The target is an esterase from Streptomyces, possibly a single domain of it. The site consists mostly of β-strands, including the N-terminal one, along with neighboring loops.

Target sequence: MAMVYRHADTSIGFYSSFTNASGEFGEFTAGYKVPAGSWDWSSMKLVAGDFNGDRRMDMGMMYRFGDGSIKMYTGLADASGHVQPFTSSYTVPASAGWDWNAIQLP

Starting minibinder, 74 residues: DINMRLVFYRNKRGDTLRAEVILDNGKLYADVRVTYAKTGKIEEYRFFLEGKDDQKLVEKQFLDIVYRIIKELN

Nothing here is measured, and all structures and outcomes are computed predictions.

The binder's first strand pairs with the backbone of target Ala2, Val4 and Arg6, while its helix lies against target Phe25 and Phe28. Each variant makes substitutions in the running best binder, initially the starting design.

## Variant 1: Arg5Ile

Arg5, in the first strand, lies against target Met3 and Tyr5 and hydrogen bonds to the latter. The variant ranks better and becomes the running best. Ile5 keeps both neighbors without the hydrogen bond, so nonpolar contact seems sufficient here. Binder Glu59 gains contact with target Tyr5, while binder Arg18 loses its bond to target Pro106.

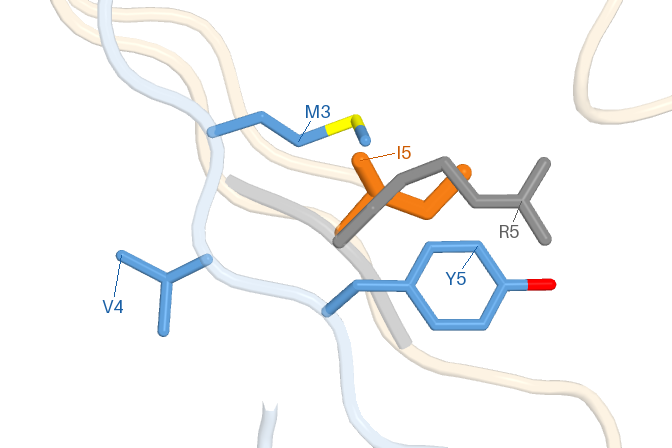
Arg5Ile, with the old side chain gray, the new one orange, and target Met3, Val4 and Tyr5 blue. These views use one predicted model apiece and draw its polar contacts as dashes; a bond that most other predictions lack is treated as absent in the text.

## Variant 2: Tyr67Leu

Tyr67, on the helix, touches target Met1 and Phe25. The ranking is essentially unchanged, and the running best stays. Leu67 retains only Phe25, suggesting that the ring's reach to Met1 adds little.

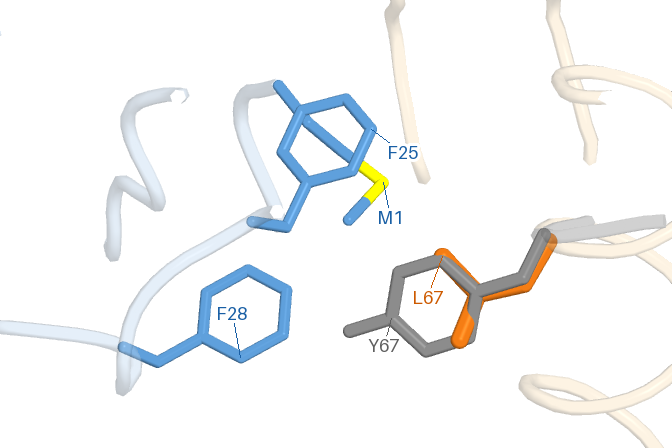
Tyr67Leu beside target Met1, Phe25 and Phe28.

## Variant 3: Phe8Val

Phe8, in the first strand, pairs with the backbone of target Ala2 and rests against target Leu46, Val47, Ala48, Met57 and Met59. The calculation disfavors the substitution. Val8 preserves the pairing, but its side chain reaches only Ala2 and Ala48, probably leaving this hydrophobic pocket underfilled.

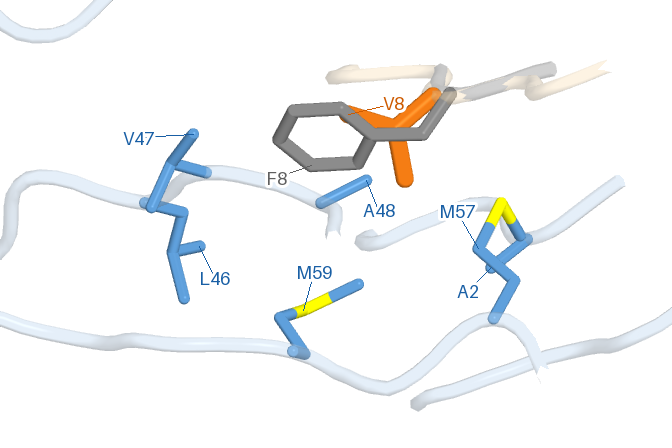
Phe8Val among target Ala2, Leu46, Val47, Ala48, Met57 and Met59.

## Variant 4: Asp1Trp + Glu59Tyr

The N-terminal Asp1 forms a salt bridge with target Arg6, and Glu59 on the helix touches and hydrogen bonds to target Tyr5. This pair ranks worse. The binder cannot be placed reliably, so its new contacts are unknown. Lost polar interactions or the added bulk of either ring could be responsible.

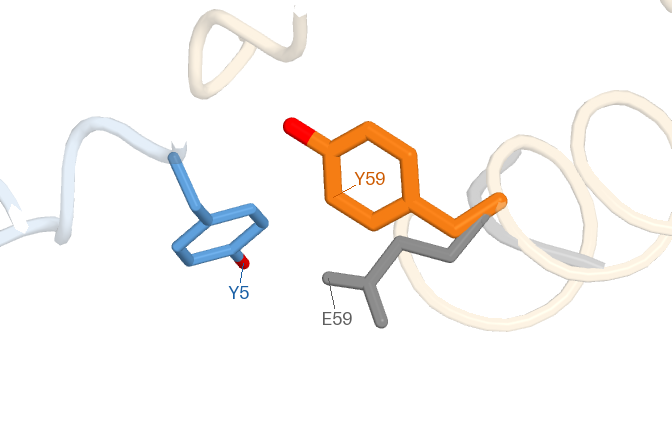
Glu59Tyr next to target Tyr5.

## Variant 5: Phe8Ser + Glu59Leu

Phe8 occupies the hydrophobic pocket, while Glu59 hydrogen bonds to target Tyr5. The variant is predicted to bind far more weakly, and its position on the target is uncertain. A small, polar serine would be a poor match for the pocket, although Leu59 may share the blame.

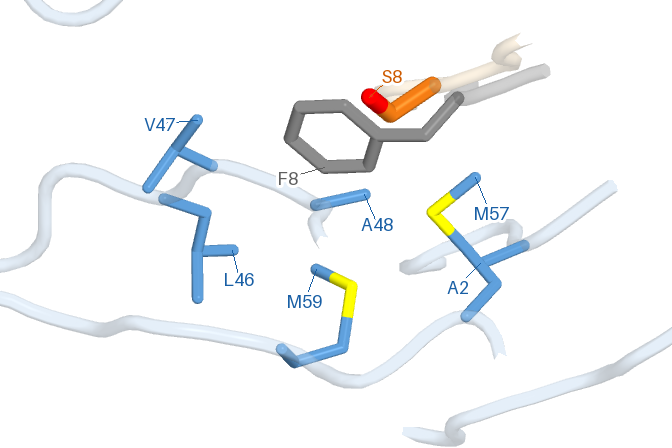
Phe8Ser with target Ala2, Leu46, Val47, Ala48, Met57 and Met59.

## Variant 6: Ile2Tyr + Asn3Leu + Phe8Val

In the running best, loop residues Ile2 and Asn3 only graze target Arg6 and Tyr5, respectively, and Phe8 fills the pocket. The combination ranks worse and yields no dependable arrangement. Phe8Val is already unfavorable alone and could explain this, leaving the effect of the loop substitutions open.

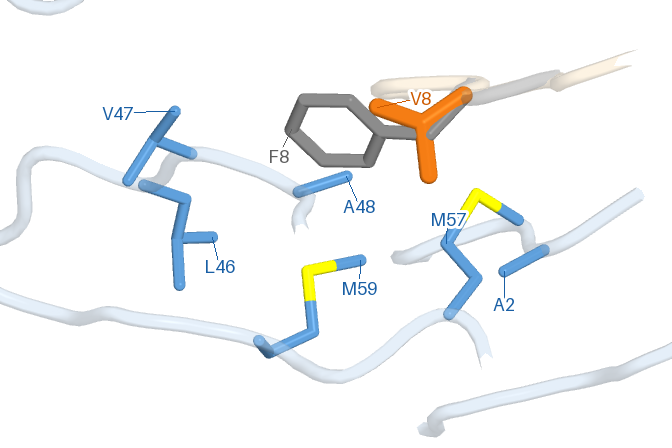
Phe8Val shown against target Ala2, Leu46, Val47, Ala48, Met57 and Met59.

## Variant 7: Gln55Met + Ile70Phe

Both positions are on the helix, where Gln55 hydrogen bonds to target Tyr5 and Ile70 touches target Phe25. The modelled interface deteriorates. Met55 finds no lasting partner, while Phe70 contacts target Met1, Thr19 and Phe25. Binder Val66 gains target Met1, but binder Leu63 loses target Phe28. The gains near one end of the helix apparently fail to offset the losses elsewhere along it.

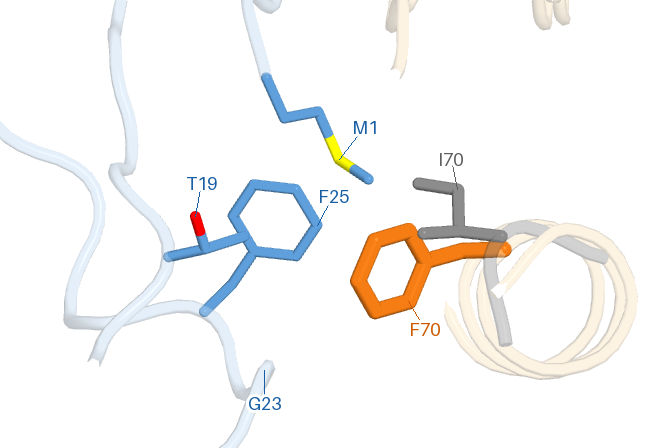
Ile70Phe near target Met1, Thr19, Gly23 and Phe25.

## Variant 8: Ile2Glu

Ile2, in the N-terminal loop, makes only glancing contact with target Arg6. The calculation shows no real preference, and the substitution is not kept. Glu2 makes a backbone hydrogen bond to Arg6, but no salt bridge appears, which may be why the charge brings no benefit.

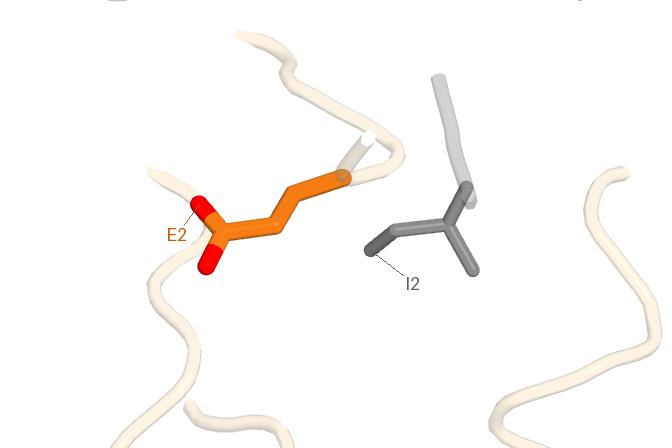
Ile2Glu, with the old binder laid onto the new pose and no target residue near enough to draw.

## Variant 9: Arg18Ser + Tyr67Trp

Arg18, in the second strand, hydrogen bonds to the backbone of target Leu46, and Tyr67 lies against target Met1 and Phe25. Predicted binding is weaker, with no trustworthy placement of the binder. Serine is probably too short to replace arginine's bond, but a poor fit of the larger tryptophan is also possible.

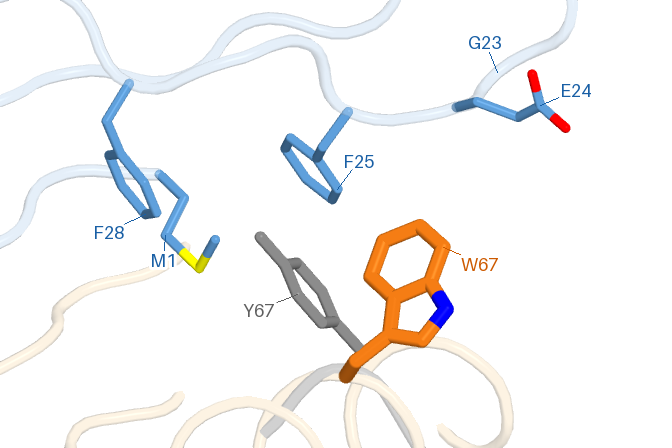
Tyr67Trp with target Met1, Gly23, Glu24, Phe25 and Phe28.

## Variant 10: Glu59Gln

Glu59 sits against target Tyr5 and hydrogen bonds to it. The variant ranks about level with the running best, which is retained. Gln59 only brushes the tyrosine, so neither the negative charge nor this bond appears essential.

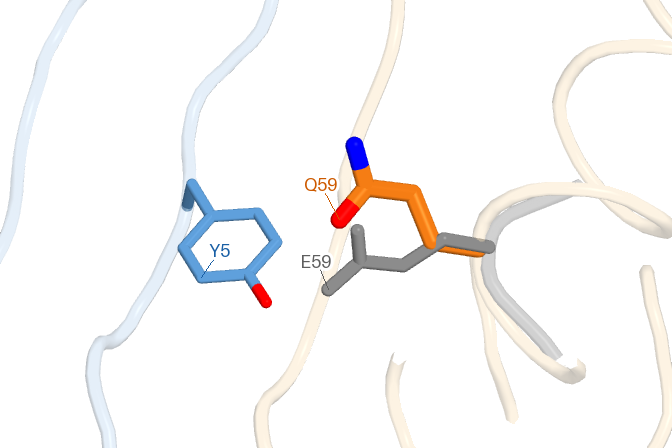
Glu59Gln beside target Tyr5.

## Variant 11: Leu6Met + Val7Tyr + Phe8Asn

In the first strand, Leu6 pairs with target Val4 and touches target Trp41 and Leu46. Val7 meets target Met1 and Met3, and Phe8 sits in the pocket. The calculation strongly disfavors the variant and gives no reliable complex. Burying a polar asparagine in the pocket is a plausible cost, though it cannot be separated from the other substitutions.

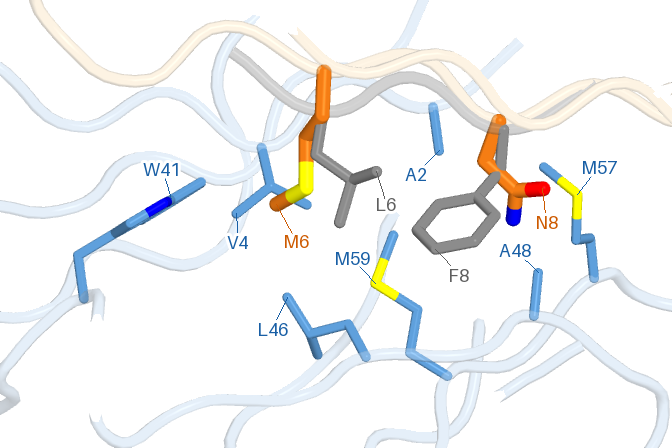
Phe8Asn and Leu6Met laid onto the earlier design's pose, with target Ala2, Val4, Trp41, Leu46, Ala48, Met57 and Met59.

## Variant 12: Phe8Leu + Arg10Tyr

Phe8 contacts target Leu46, Val47, Ala48, Met57 and Met59. Further along the strand, Arg10 hydrogen bonds to the backbone of target Arg55. The modelled interface improves, and both substitutions enter the running best.

Leu8 keeps the pairing with target Ala2 and the contacts with Leu46, Val47 and Ala48. Tyr10 covers target Ala48, Gly49 and Met57, and binder Arg18 regains its bond to target Pro106. Tyrosine may take over surface that the smaller leucine gives up while extending the interface, but neither substitution is tested alone.

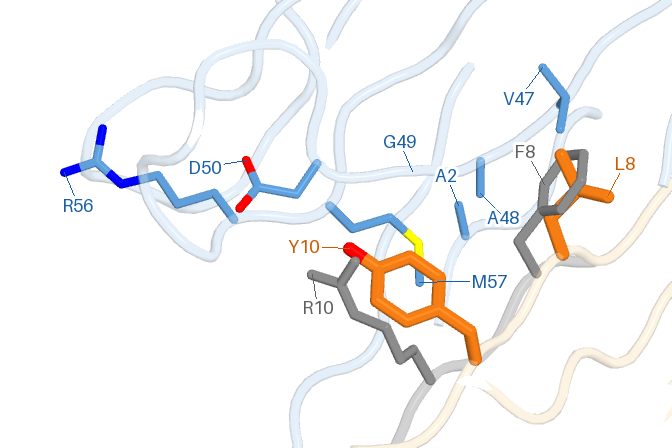
Phe8Leu and Arg10Tyr with target Ala2, Val47, Ala48, Gly49, Asp50, Arg56 and Met57.

## Variant 13: Met4Phe + Tyr9Thr

In the first strand, Met4 pairs with target Arg6 and lies against that residue and target Trp41, while Tyr9 touches target Met1 and Phe25. The ranking hardly moves, so neither substitution is carried forward. Phe4 reproduces the methionine's contacts, and Thr9 keeps only Met1. Both may be tolerated, or their effects may cancel.

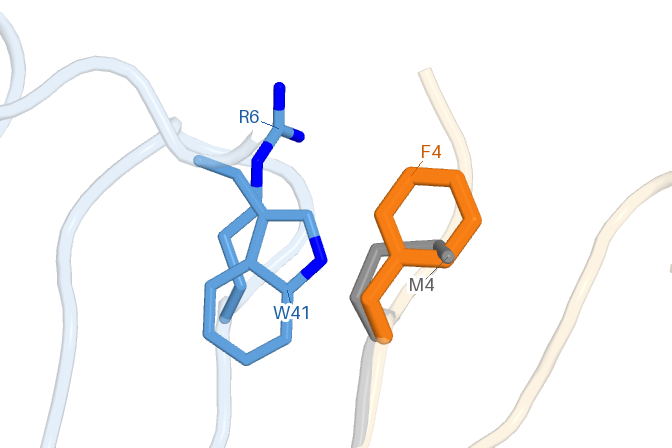
Met4Phe against target Arg6 and Trp41.

## Variant 14: Ile5Val + Leu6Lys + Leu63Ala

Ile5 contacts target Met3 and Tyr5, Leu6 contacts target Trp41 and Leu46, and Leu63 on the helix meets target Phe28. This variant ranks far worse, and its contacts cannot be assigned with confidence. Lysine's charge probably suits the nonpolar surroundings badly, and the shortened side chains may also lose hydrophobic contact.

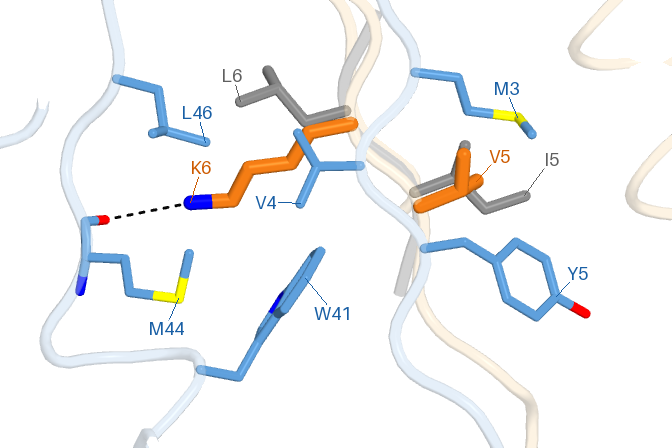
Leu6Lys and Ile5Val among target Met3, Val4, Tyr5, Trp41, Met44 and Leu46.

## Variant 15: Leu8Ile + Glu59Asn

Leu8 rests against target Leu46, Val47 and Ala48, and Glu59 bonds to target Tyr5. Much weaker binding is predicted, without a well-defined complex. Since glutamine is tolerated at position 59, suspicion falls on isoleucine, which branches at the β-carbon like valine and may fit the pocket poorly. A cost from the shorter Asn59 remains possible.

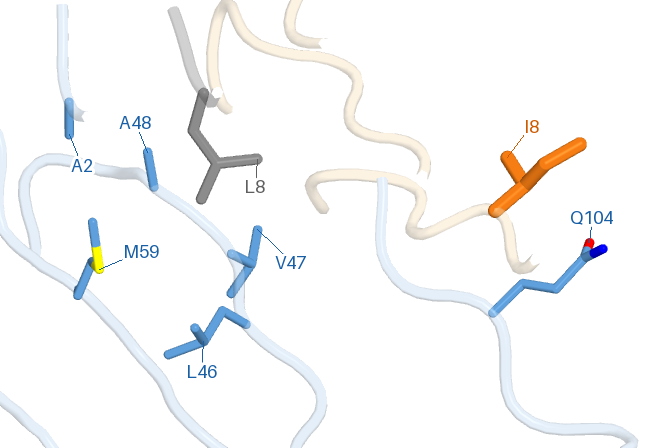
Leu8Ile laid onto the earlier design's pose, with target Ala2, Leu46, Val47, Ala48, Met59 and Gln104.

## Variant 16: Asn3Met + Val7Ile + Arg18Ile

Asn3 now touches target Tyr5 and His7 and hydrogen bonds to Tyr5 and the backbone of target Ala8. Val7 meets target Met1 and Met3, and Arg18 bonds to the backbone of target Leu46, Leu105 and Pro106. The modelled interface deteriorates.

Binder Met3 keeps only nonpolar contact with Tyr5, and Ile18 scarcely reaches Pro106. Ile7 adds target Phe28, and binder Asp1 gains a backbone bond to target Ala8. The lost side-chain hydrogen bonds likely outweigh these additions.

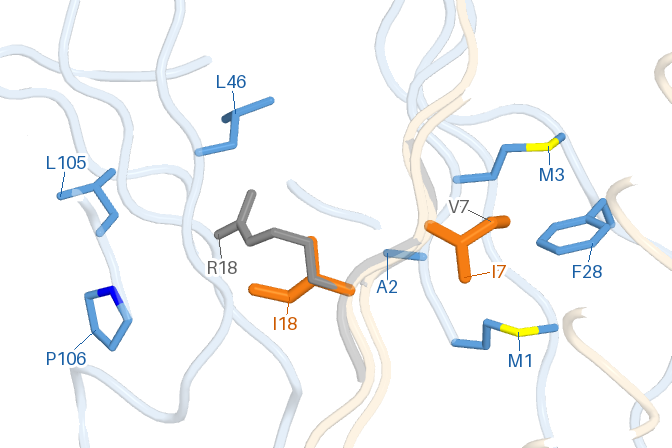
Val7Ile and Arg18Ile with target Met1, Ala2, Met3, Phe28, Leu46, Leu105 and Pro106.

## Variant 17: Met4Trp

Met4 lies against target Arg6 and Trp41. Tryptophan here is disfavored by the calculation. It keeps those contacts and the backbone pairing, while binder Asn3 loses target His7. The bulky ring may disturb the adjacent loop, but the contacts do not clearly explain the result.

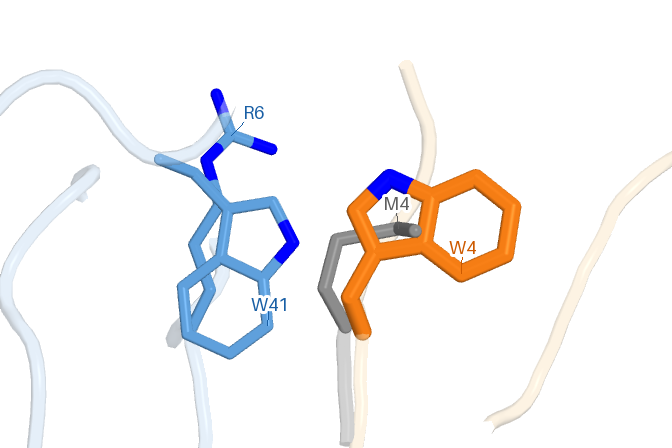
Met4Trp beside target Arg6 and Trp41.

## Variant 18: Asp1Ser + Lys12Asp + Gln55Phe

In the running best, Asp1 lightly touches target Arg6, Ala8 and Thr10, while Lys12 in a loop and Gln55 on the helix have no consistent target partner. The variant is predicted to bind more tightly and becomes the running best. Ser1 remains peripheral and Asp12 makes no lasting contact, but Phe55 settles against target Tyr5. This aromatic contact is a plausible cause, although the charge changes at the other positions could contribute.

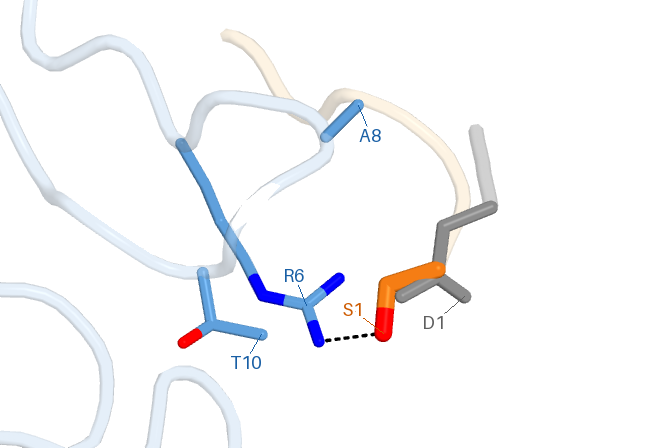
Asp1Ser near target Arg6, Ala8 and Thr10.

## The resulting design

The overall best is variant 18, which carries Asp1Ser + Arg5Ile + Phe8Leu + Arg10Tyr + Lys12Asp + Gln55Phe. It ranks far better than the start, and its interface is predicted with confidence.

Final sequence: SINMILVLYYNDRGDTLRAEVILDNGKLYADVRVTYAKTGKIEEYRFFLEGKDDFKLVEKQFLDIVYRIIKELN

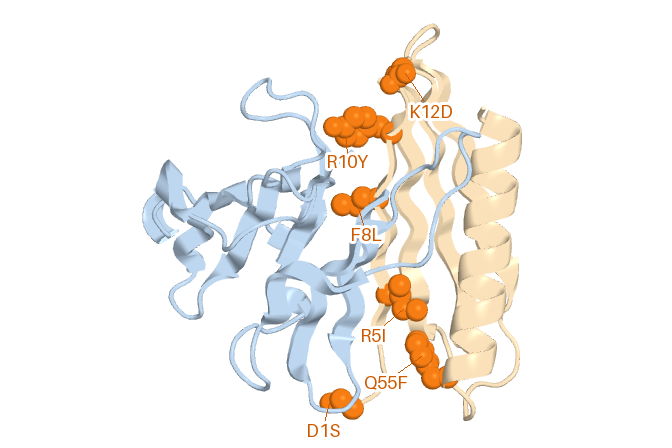
The final complex, with the target pale blue, the binder pale orange, and side chains that differ from the start as orange spheres.

## What this target wants

The predictions favor a binder strand whose positions 4, 6 and 8 pair with the backbone of target Arg6, Val4 and Ala2 and carry hydrophobic side chains. Binder Met4 and Leu6 cover target Trp41, while Leu8 with Tyr10 covers the surface around target Ala48 and Met57. On the strand's other face, isoleucine is favored over arginine at position 5, against target Met3 and Tyr5.

Around this core, the best design surrounds target Tyr5 with an aromatic Phe55 and polar Asn3 and Glu59, rests Leu63 on target Phe28, and reaches the target backbone with the long hydrogen bond donor Arg18. Binder positions 2, 59 and 67 each tolerate at least one alternative.

The predictions argue against valine at binder position 8 and tryptophan at 4. With less certainty, because the substitutions come in groups, they also disfavor isoleucine or small polar residues at 8, lysine at 6, and giving up the hydrogen bonds of Asn3 and Arg18.